# Substitutions in a minibinder against a plasmid stabilization protein

Target, a plasmid stabilization protein from the PVC group: MPAKIYRAAQTRLLEIWNYTERIWGEKQADAYIRELVDAANLAGDERHRWRPLRERTLPGVFFVRHRHHYIFFRELSGGTLGVISILHENMDIPARLREDARSG

Starting minibinder, 92 residues: MSEEEEEEEEIEEIVLESGKKRLIEVAYEVLPPEDAEEFKEALRRDSESAAELLRKIGEVNEEVVDRVFSESWSEIYRVLERERRRRRRRRR

Co-folded model of the target and the binder:
């Protein structure tokens, strides 16, 4: 049930936390990060909500949406999700996702 | 502090300033004028005062608060991507 959040996705979560904290304060930043992690964990139980990525260089990647962020992941053996990245819809998704999928 | 860290701080300040400006614009669009003025003044003083005011408003109108919150992220990431593209073009 708990998703495995890879290092690149952890870095994205920290970035989101930092900007949210600077504008809205620590309590709001903590709450939103929890929402994103909860959404990632829940995705493993809600396969019907998965959207396939249309990127040929990244086969087997799916995503779900939480508010205006997309959570990108692959299904691992045993059914656990490996979260590759978490990106805002206004980012250059193909470019940022290729960066994150490449890093360990 | 390295030059790279100074450049990242400059980008961060630009992003944060743009995000706060957008918050004020949206506040005037969705809140009564008196509430929008109070929010603007609170935001100028500190982020926590503004957040607390908005949360109290959200107890009655959660959708409006979500709108203001969502718009700041949209602006933040729009400006961040623009500034990062400018940085890459200058790096050779």
């Amino acid at each position: 049930m708990p998703a495995k959040i890879y290092r690149a996705a952890q870095t994205r979560l920290l970035e989101i936390w930092n900007y949210t904290e600077r504008i809205w304060g620590e309590k709001q930043a903590d709450a939103y990060i929890r929402e994103l992690v909860d959404a990632a964990n829940l995705a493993g139980d809600e396969r019907h909500r998965w959207r396939p990525l249309r990127e040929r260089t990244l086969p087997g990647v799916f995503f779900v949406r939480h508010r205006h962020h997309y959570i990108f992941f692959r299904e691992l053996s045993g059914g656990t999700l490996g979260v590759i990245s978490i990106l805002h819809e206004n980012m250059d998704i193909p470019a940022r996702l290729r960066e994150d999928a490449r890093s360990g | 502090m390295s030059e790279e860290e100074e450049e990242e701080e400059e980008i961060e300040e630009i992003v944060l300033e743009s995000g706060k400006k957008r918050l004020i614009e949206v506040a005037y669009e969705v809140l009564p004028p008196e509430d929008a003025e109070e929010f603007k003044e609170a935001l100028r003083r500190d982020s926590e005062s503004a957040a607390e005011l908005l949360r109290k408003i959200g107890e009655v109108n959660e959708e409006v608060v979500d709108r203001v919150f969502s718009e700041s992220w949209s602006e933040i990431y729009r400006v961040l991507e623009r500034e990062r593209r400018r940085r890459r073009r200058r790096r050779r």

The site comprises a helical stretch of the target bearing Y19, R22, I23 and W24, and an adjoining surface that includes R67, H68, H88, M91 and R96. The binder meets it mainly through helices 1, 3 and 4. All structures and binding outcomes here are computed, and none is measured.

## Trial 1: E12D

Given E12D, the model expects essentially unaltered binding. The shorter acid in helix 1 trades a salt bridge with target R22 for a hydrogen bond and packing with target Y19, apparently an even exchange. The binder keeps E12.

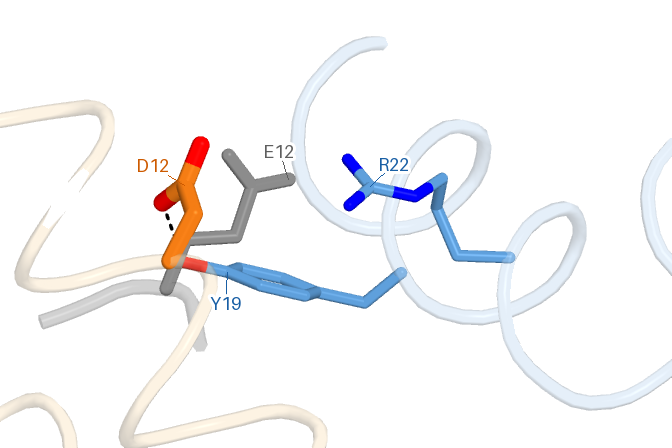
E12D with target Y19 and R22, showing the old side chain in gray, the new in orange and target residues in blue. Here and below, any dashes link polar atoms that lie close in one sampled model; the text counts only contacts that most of the models share.

## Trial 2: S74R

The computed verdict on S74R is reduced binding. In helix 4, S74 makes a backbone hydrogen bond to target N90. The variant cannot be placed reliably, so crowding by the long arginine is only a possible cause. Serine stays.

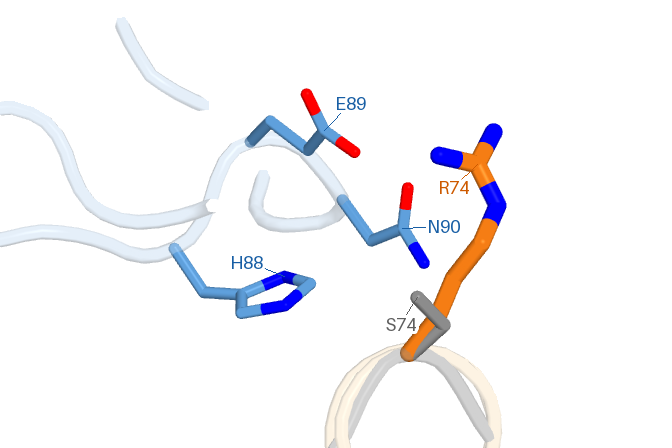
S74R laid onto the earlier design's pose, with target H88, E89 and N90.

## Trial 3: S70M

For this binder, S70M is predicted to hinder binding and is dropped. The helix 4 serine rests against target H68 and hydrogen-bonds to it. Methionine lacks the hydroxyl, which may matter, although the variant's placement is uncertain.

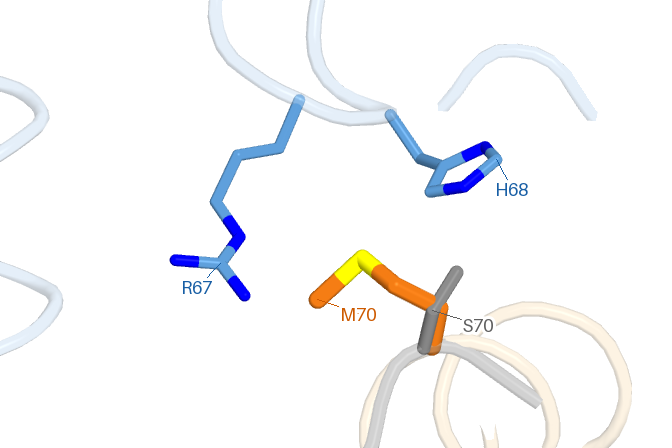
S70M with target R67 and H68.

## Trial 4: L80I

The L80I variant, modelled with the target, is seemingly a weaker binder. L80 in helix 4 only grazes target E15 and Y19, and isoleucine yields no dependable arrangement. These marginal contacts do not explain the loss. Leucine stays.

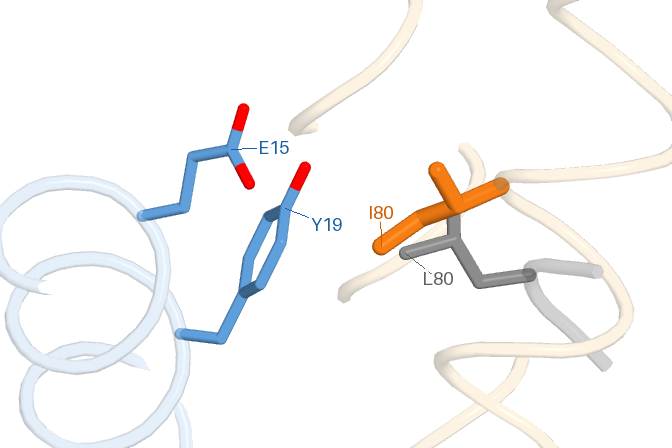
L80I with target E15 and Y19.

## Trial 5: L16V

The predicted interaction of the L16V variant gains strength over the running best. In helix 1, leucine lies against target Y19, R22 and I23, whereas valine reaches only Y19 and R22. Binder E12 gains packing with target Y19, and binder R88 no longer sits near the like-charged target R96, although contacts with target N90 and M91 are lost. The smaller side chain may let the helices settle more comfortably. L16V is carried forward.

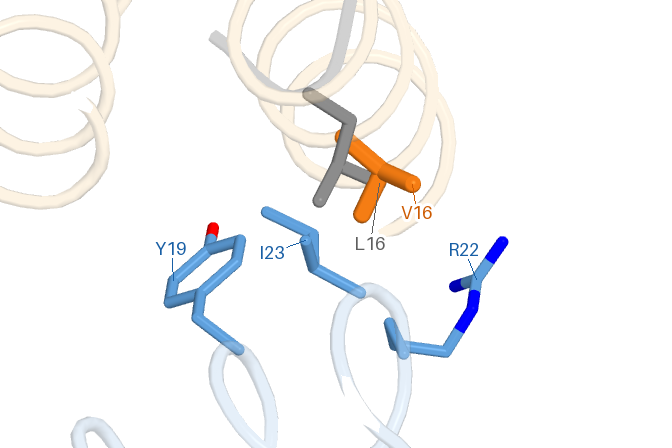
L16V with target Y19, R22 and I23.

## Trial 6: S70D

With S70D, expected binding is about the same. Aspartate preserves the packing against target H68, hydrogen-bonds to it and adds a salt bridge with target R67. The cost of stripping water from the charge may offset these gains. The substitution is not kept.

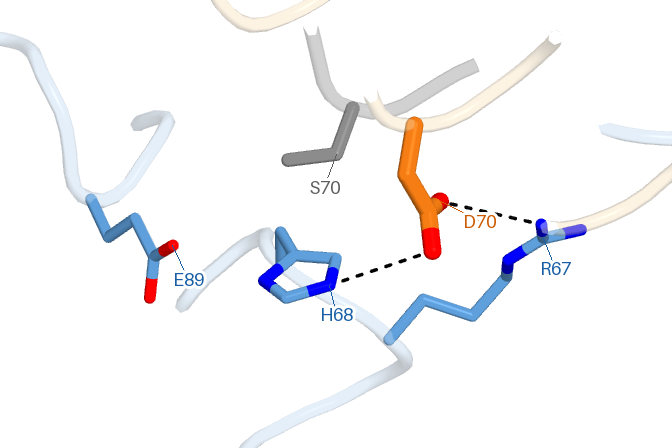
S70D with target R67, H68 and E89.

## Trial 7: E81V

The modelled verdict on E81V is greatly reduced binding. E81 in helix 4 forms a salt bridge with target R96, which valine cannot make. That loss is a plausible cause, though the variant's binding geometry is unresolved. Glutamate stays.

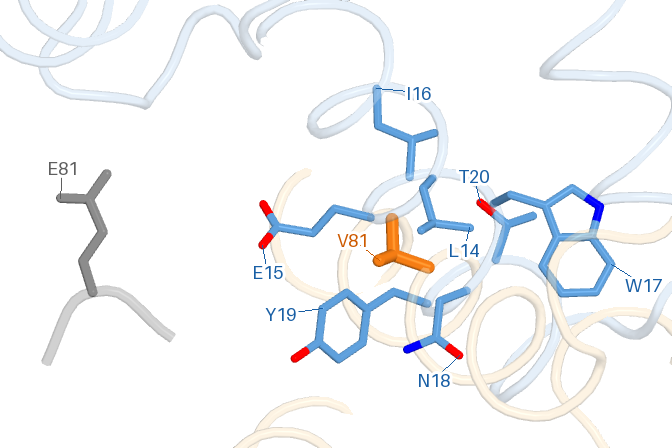
E81V laid onto the earlier design's pose, with target L14 through T20.

## Trial 8: F39D

F39D is predicted to hinder binding severely and is discarded. From helix 2, F39 contacts target W24; with aspartate, no trustworthy complex emerges. A charge in this nonpolar setting could disturb either the interface or the binder's own fold.

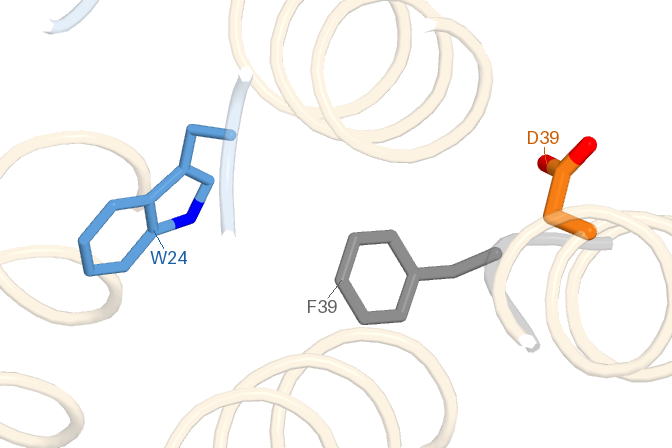
F39D with target W24.

## Trial 9: I76T

In the modelled complex, the I76T variant appears to bind more weakly. I76 in helix 4 touches target Y19 and I23. Threonine retains only Y19, and binder F39 loses contact with target W24. A hydroxyl may be poorly suited to this hydrophobic patch. The running best is unchanged.

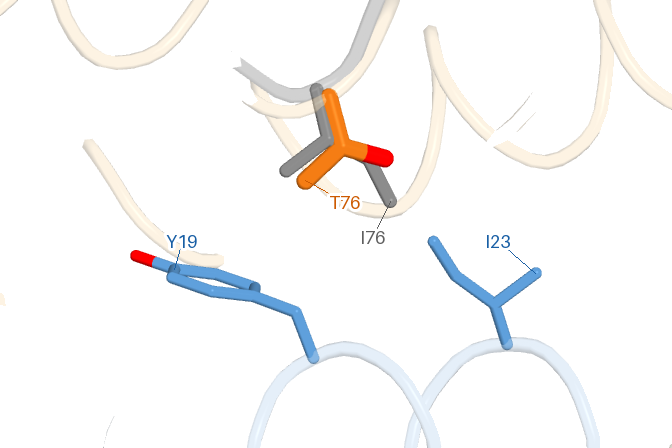
I76T with target Y19 and I23.

## Trial 10: L80Y

The L80Y variant roughly keeps the predicted strength of the running best. Leucine now lies against target Y19, while tyrosine instead contacts target M91 and hydrogen-bonds to target R12. Among other shifts, target Y19 gains binder Y77 as a partner and loses binder V16. The exchanges seem to cancel, and leucine remains.

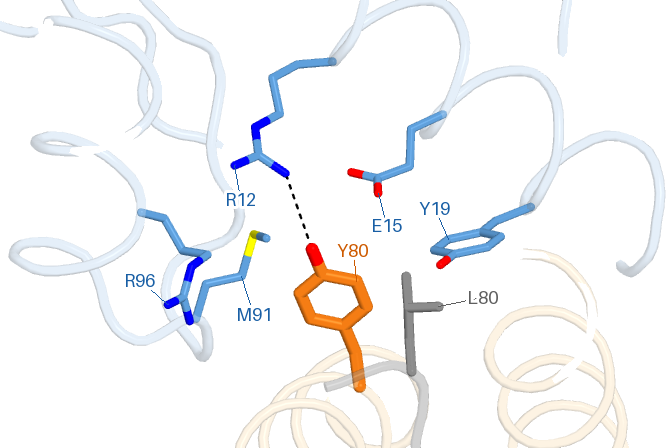
L80Y with target R12, E15, Y19, M91 and R96.

## Trial 11: E81Q

Given E81Q, the model expects sharply diminished binding. Glutamine resembles glutamate in size but cannot form the salt bridge with target R96, and the variant has no reliable placement. Together with E81V, this suggests that the charge matters. E81 is retained.

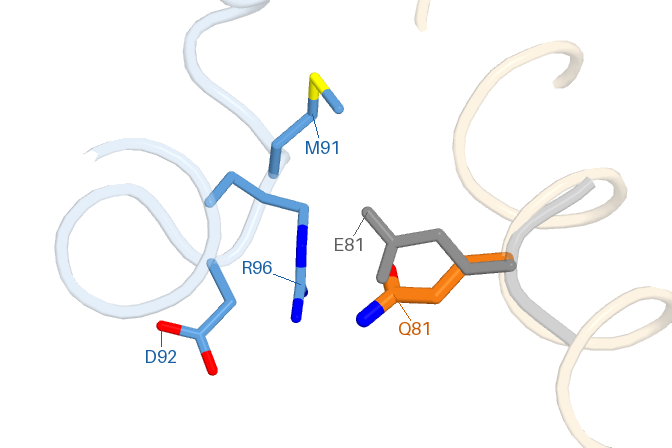
E81Q with target M91, D92 and R96.

## Trial 12: L54W

The prediction for L54W is reduced binding. L54 in helix 3 sits against target W24. A bulky indole may not fit beside that ring, but the variant's geometry is too uncertain to confirm this. Leucine stays.

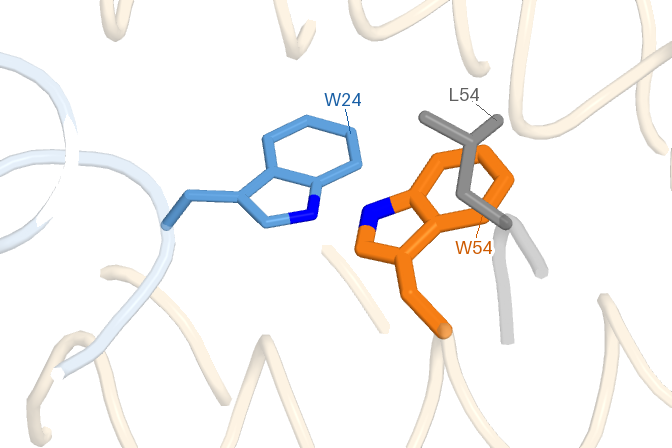
L54W with target W24.

## Trial 13: E48F

For this binder, E48F is expected to hinder binding. In helix 3, E48 contacts target G25 and K27 and hydrogen-bonds to the target backbone at E26 and K27. Phenylalanine merely brushes K27. Losing those polar bonds probably outweighs new packing between binder W73 and target Y32. The substitution is dropped.

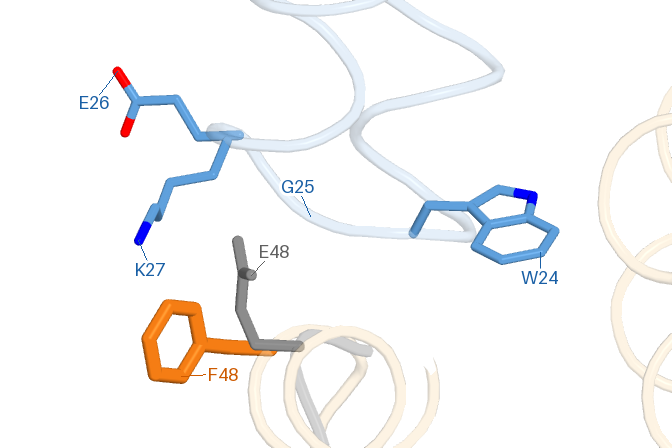
E48F with target W24, G25, E26 and K27.

## Trial 14: W73M

The W73M variant, modelled with the target, is seemingly a much stronger binder. The helix 4 tryptophan touches target I16, Y19, T20, H69 and H88, while methionine retains only H69. However, binder F69 gains packing with target T20, binder S72 hydrogen-bonds to target W24, and binder S74 recovers its backbone hydrogen bond to target N90. A slimmer, flexible side chain may allow the whole helix to seat better. W73M is carried forward alongside L16V.

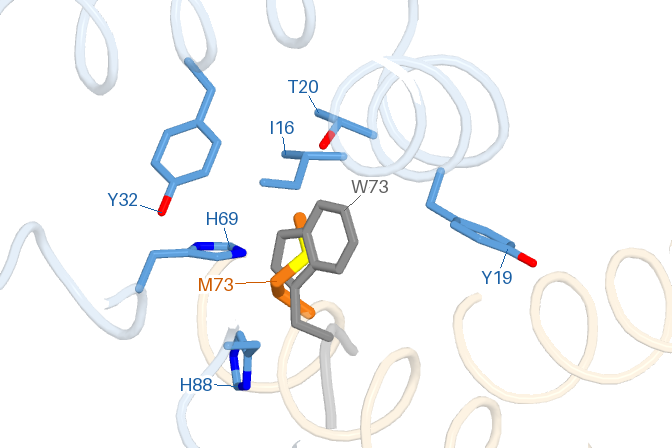
W73M with target I16, Y19, T20, Y32, H69 and H88.

## Trial 15: I76V

The computed interaction of the I76V variant gains strength over the running best. Valine keeps target Y19 and gives up target I23, which binder K20 now reaches. Binder S47 and M73 also gain packing with target W24 and Y19, respectively. Threonine has a similar size and the same direct contact, so remaining nonpolar may be the difference, although I76T is tested without W73M. I76V is carried forward.

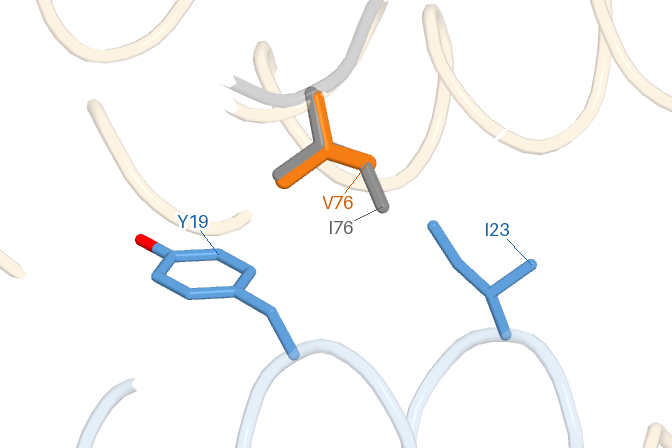
I76V with target Y19 and I23.

## Trial 16: E81R

Given E81R, the model expects diminished binding. Arginine preserves packing with target M91 and D92, removes the like-charge pairing with D92 and hydrogen-bonds to the backbone of target N90. It nevertheless loses the salt bridge with target R96, again suggesting a preference for an acid. Glutamate stays.

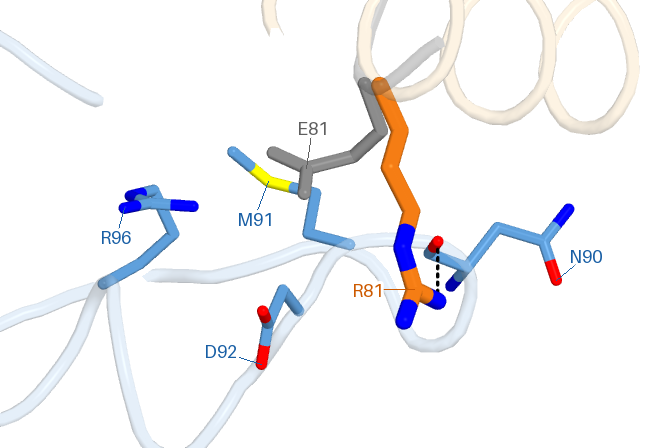
E81R with target N90, M91, D92 and R96.

## The final design

The overall best combines L16V, W73M and I76V. It is predicted to bind far better than the starting design, with a confidently modelled interface.

Final sequence: MSEEEEEEEEIEEIVVESGKKRLIEVAYEVLPPEDAEEFKEALRRDSESAAELLRKIGEVNEEVVDRVFSESMSEVYRVLERERRRRRRRRR

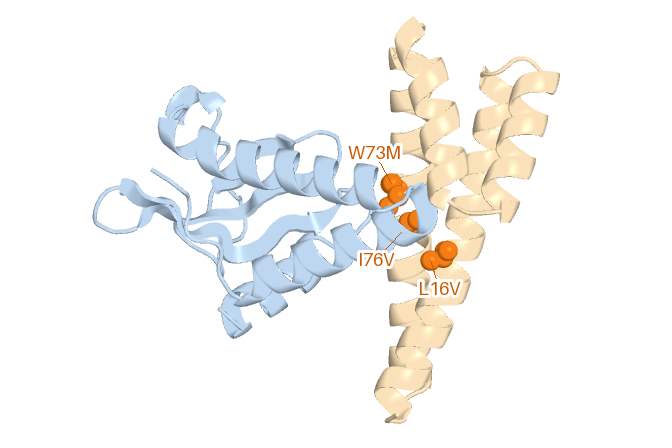
The final complex, with the target in pale blue, the binder in pale orange and the L16V, W73M and I76V side chains as orange spheres.

## What this target wants from a binder

The predictions favor nonpolar packing around two target aromatics. Target W24 is surrounded by binder L23, A51, L54, V68 and F69, with a hydrogen bond from binder S72. Target Y19 is covered by binder V15, V16, M73, V76 and L80. Moderate size is preferred here, with valine at 16 and 76 and methionine at 73, even though the larger originals touch more of the target.

Around these patches, the predictions favor keeping binder E81 opposite target R96, binder E48 against the target backbone near E26, serine at binder position 74, and a small polar residue, serine or aspartate, at 70. On the binder, they argue against removing the acid at 81, adding bulk at 54 or 74, placing large nonpolar groups at 48 or 70, introducing polarity at 39 or 76, and using isoleucine at 80. An added salt bridge or hydrogen bond does not by itself ensure better predicted binding.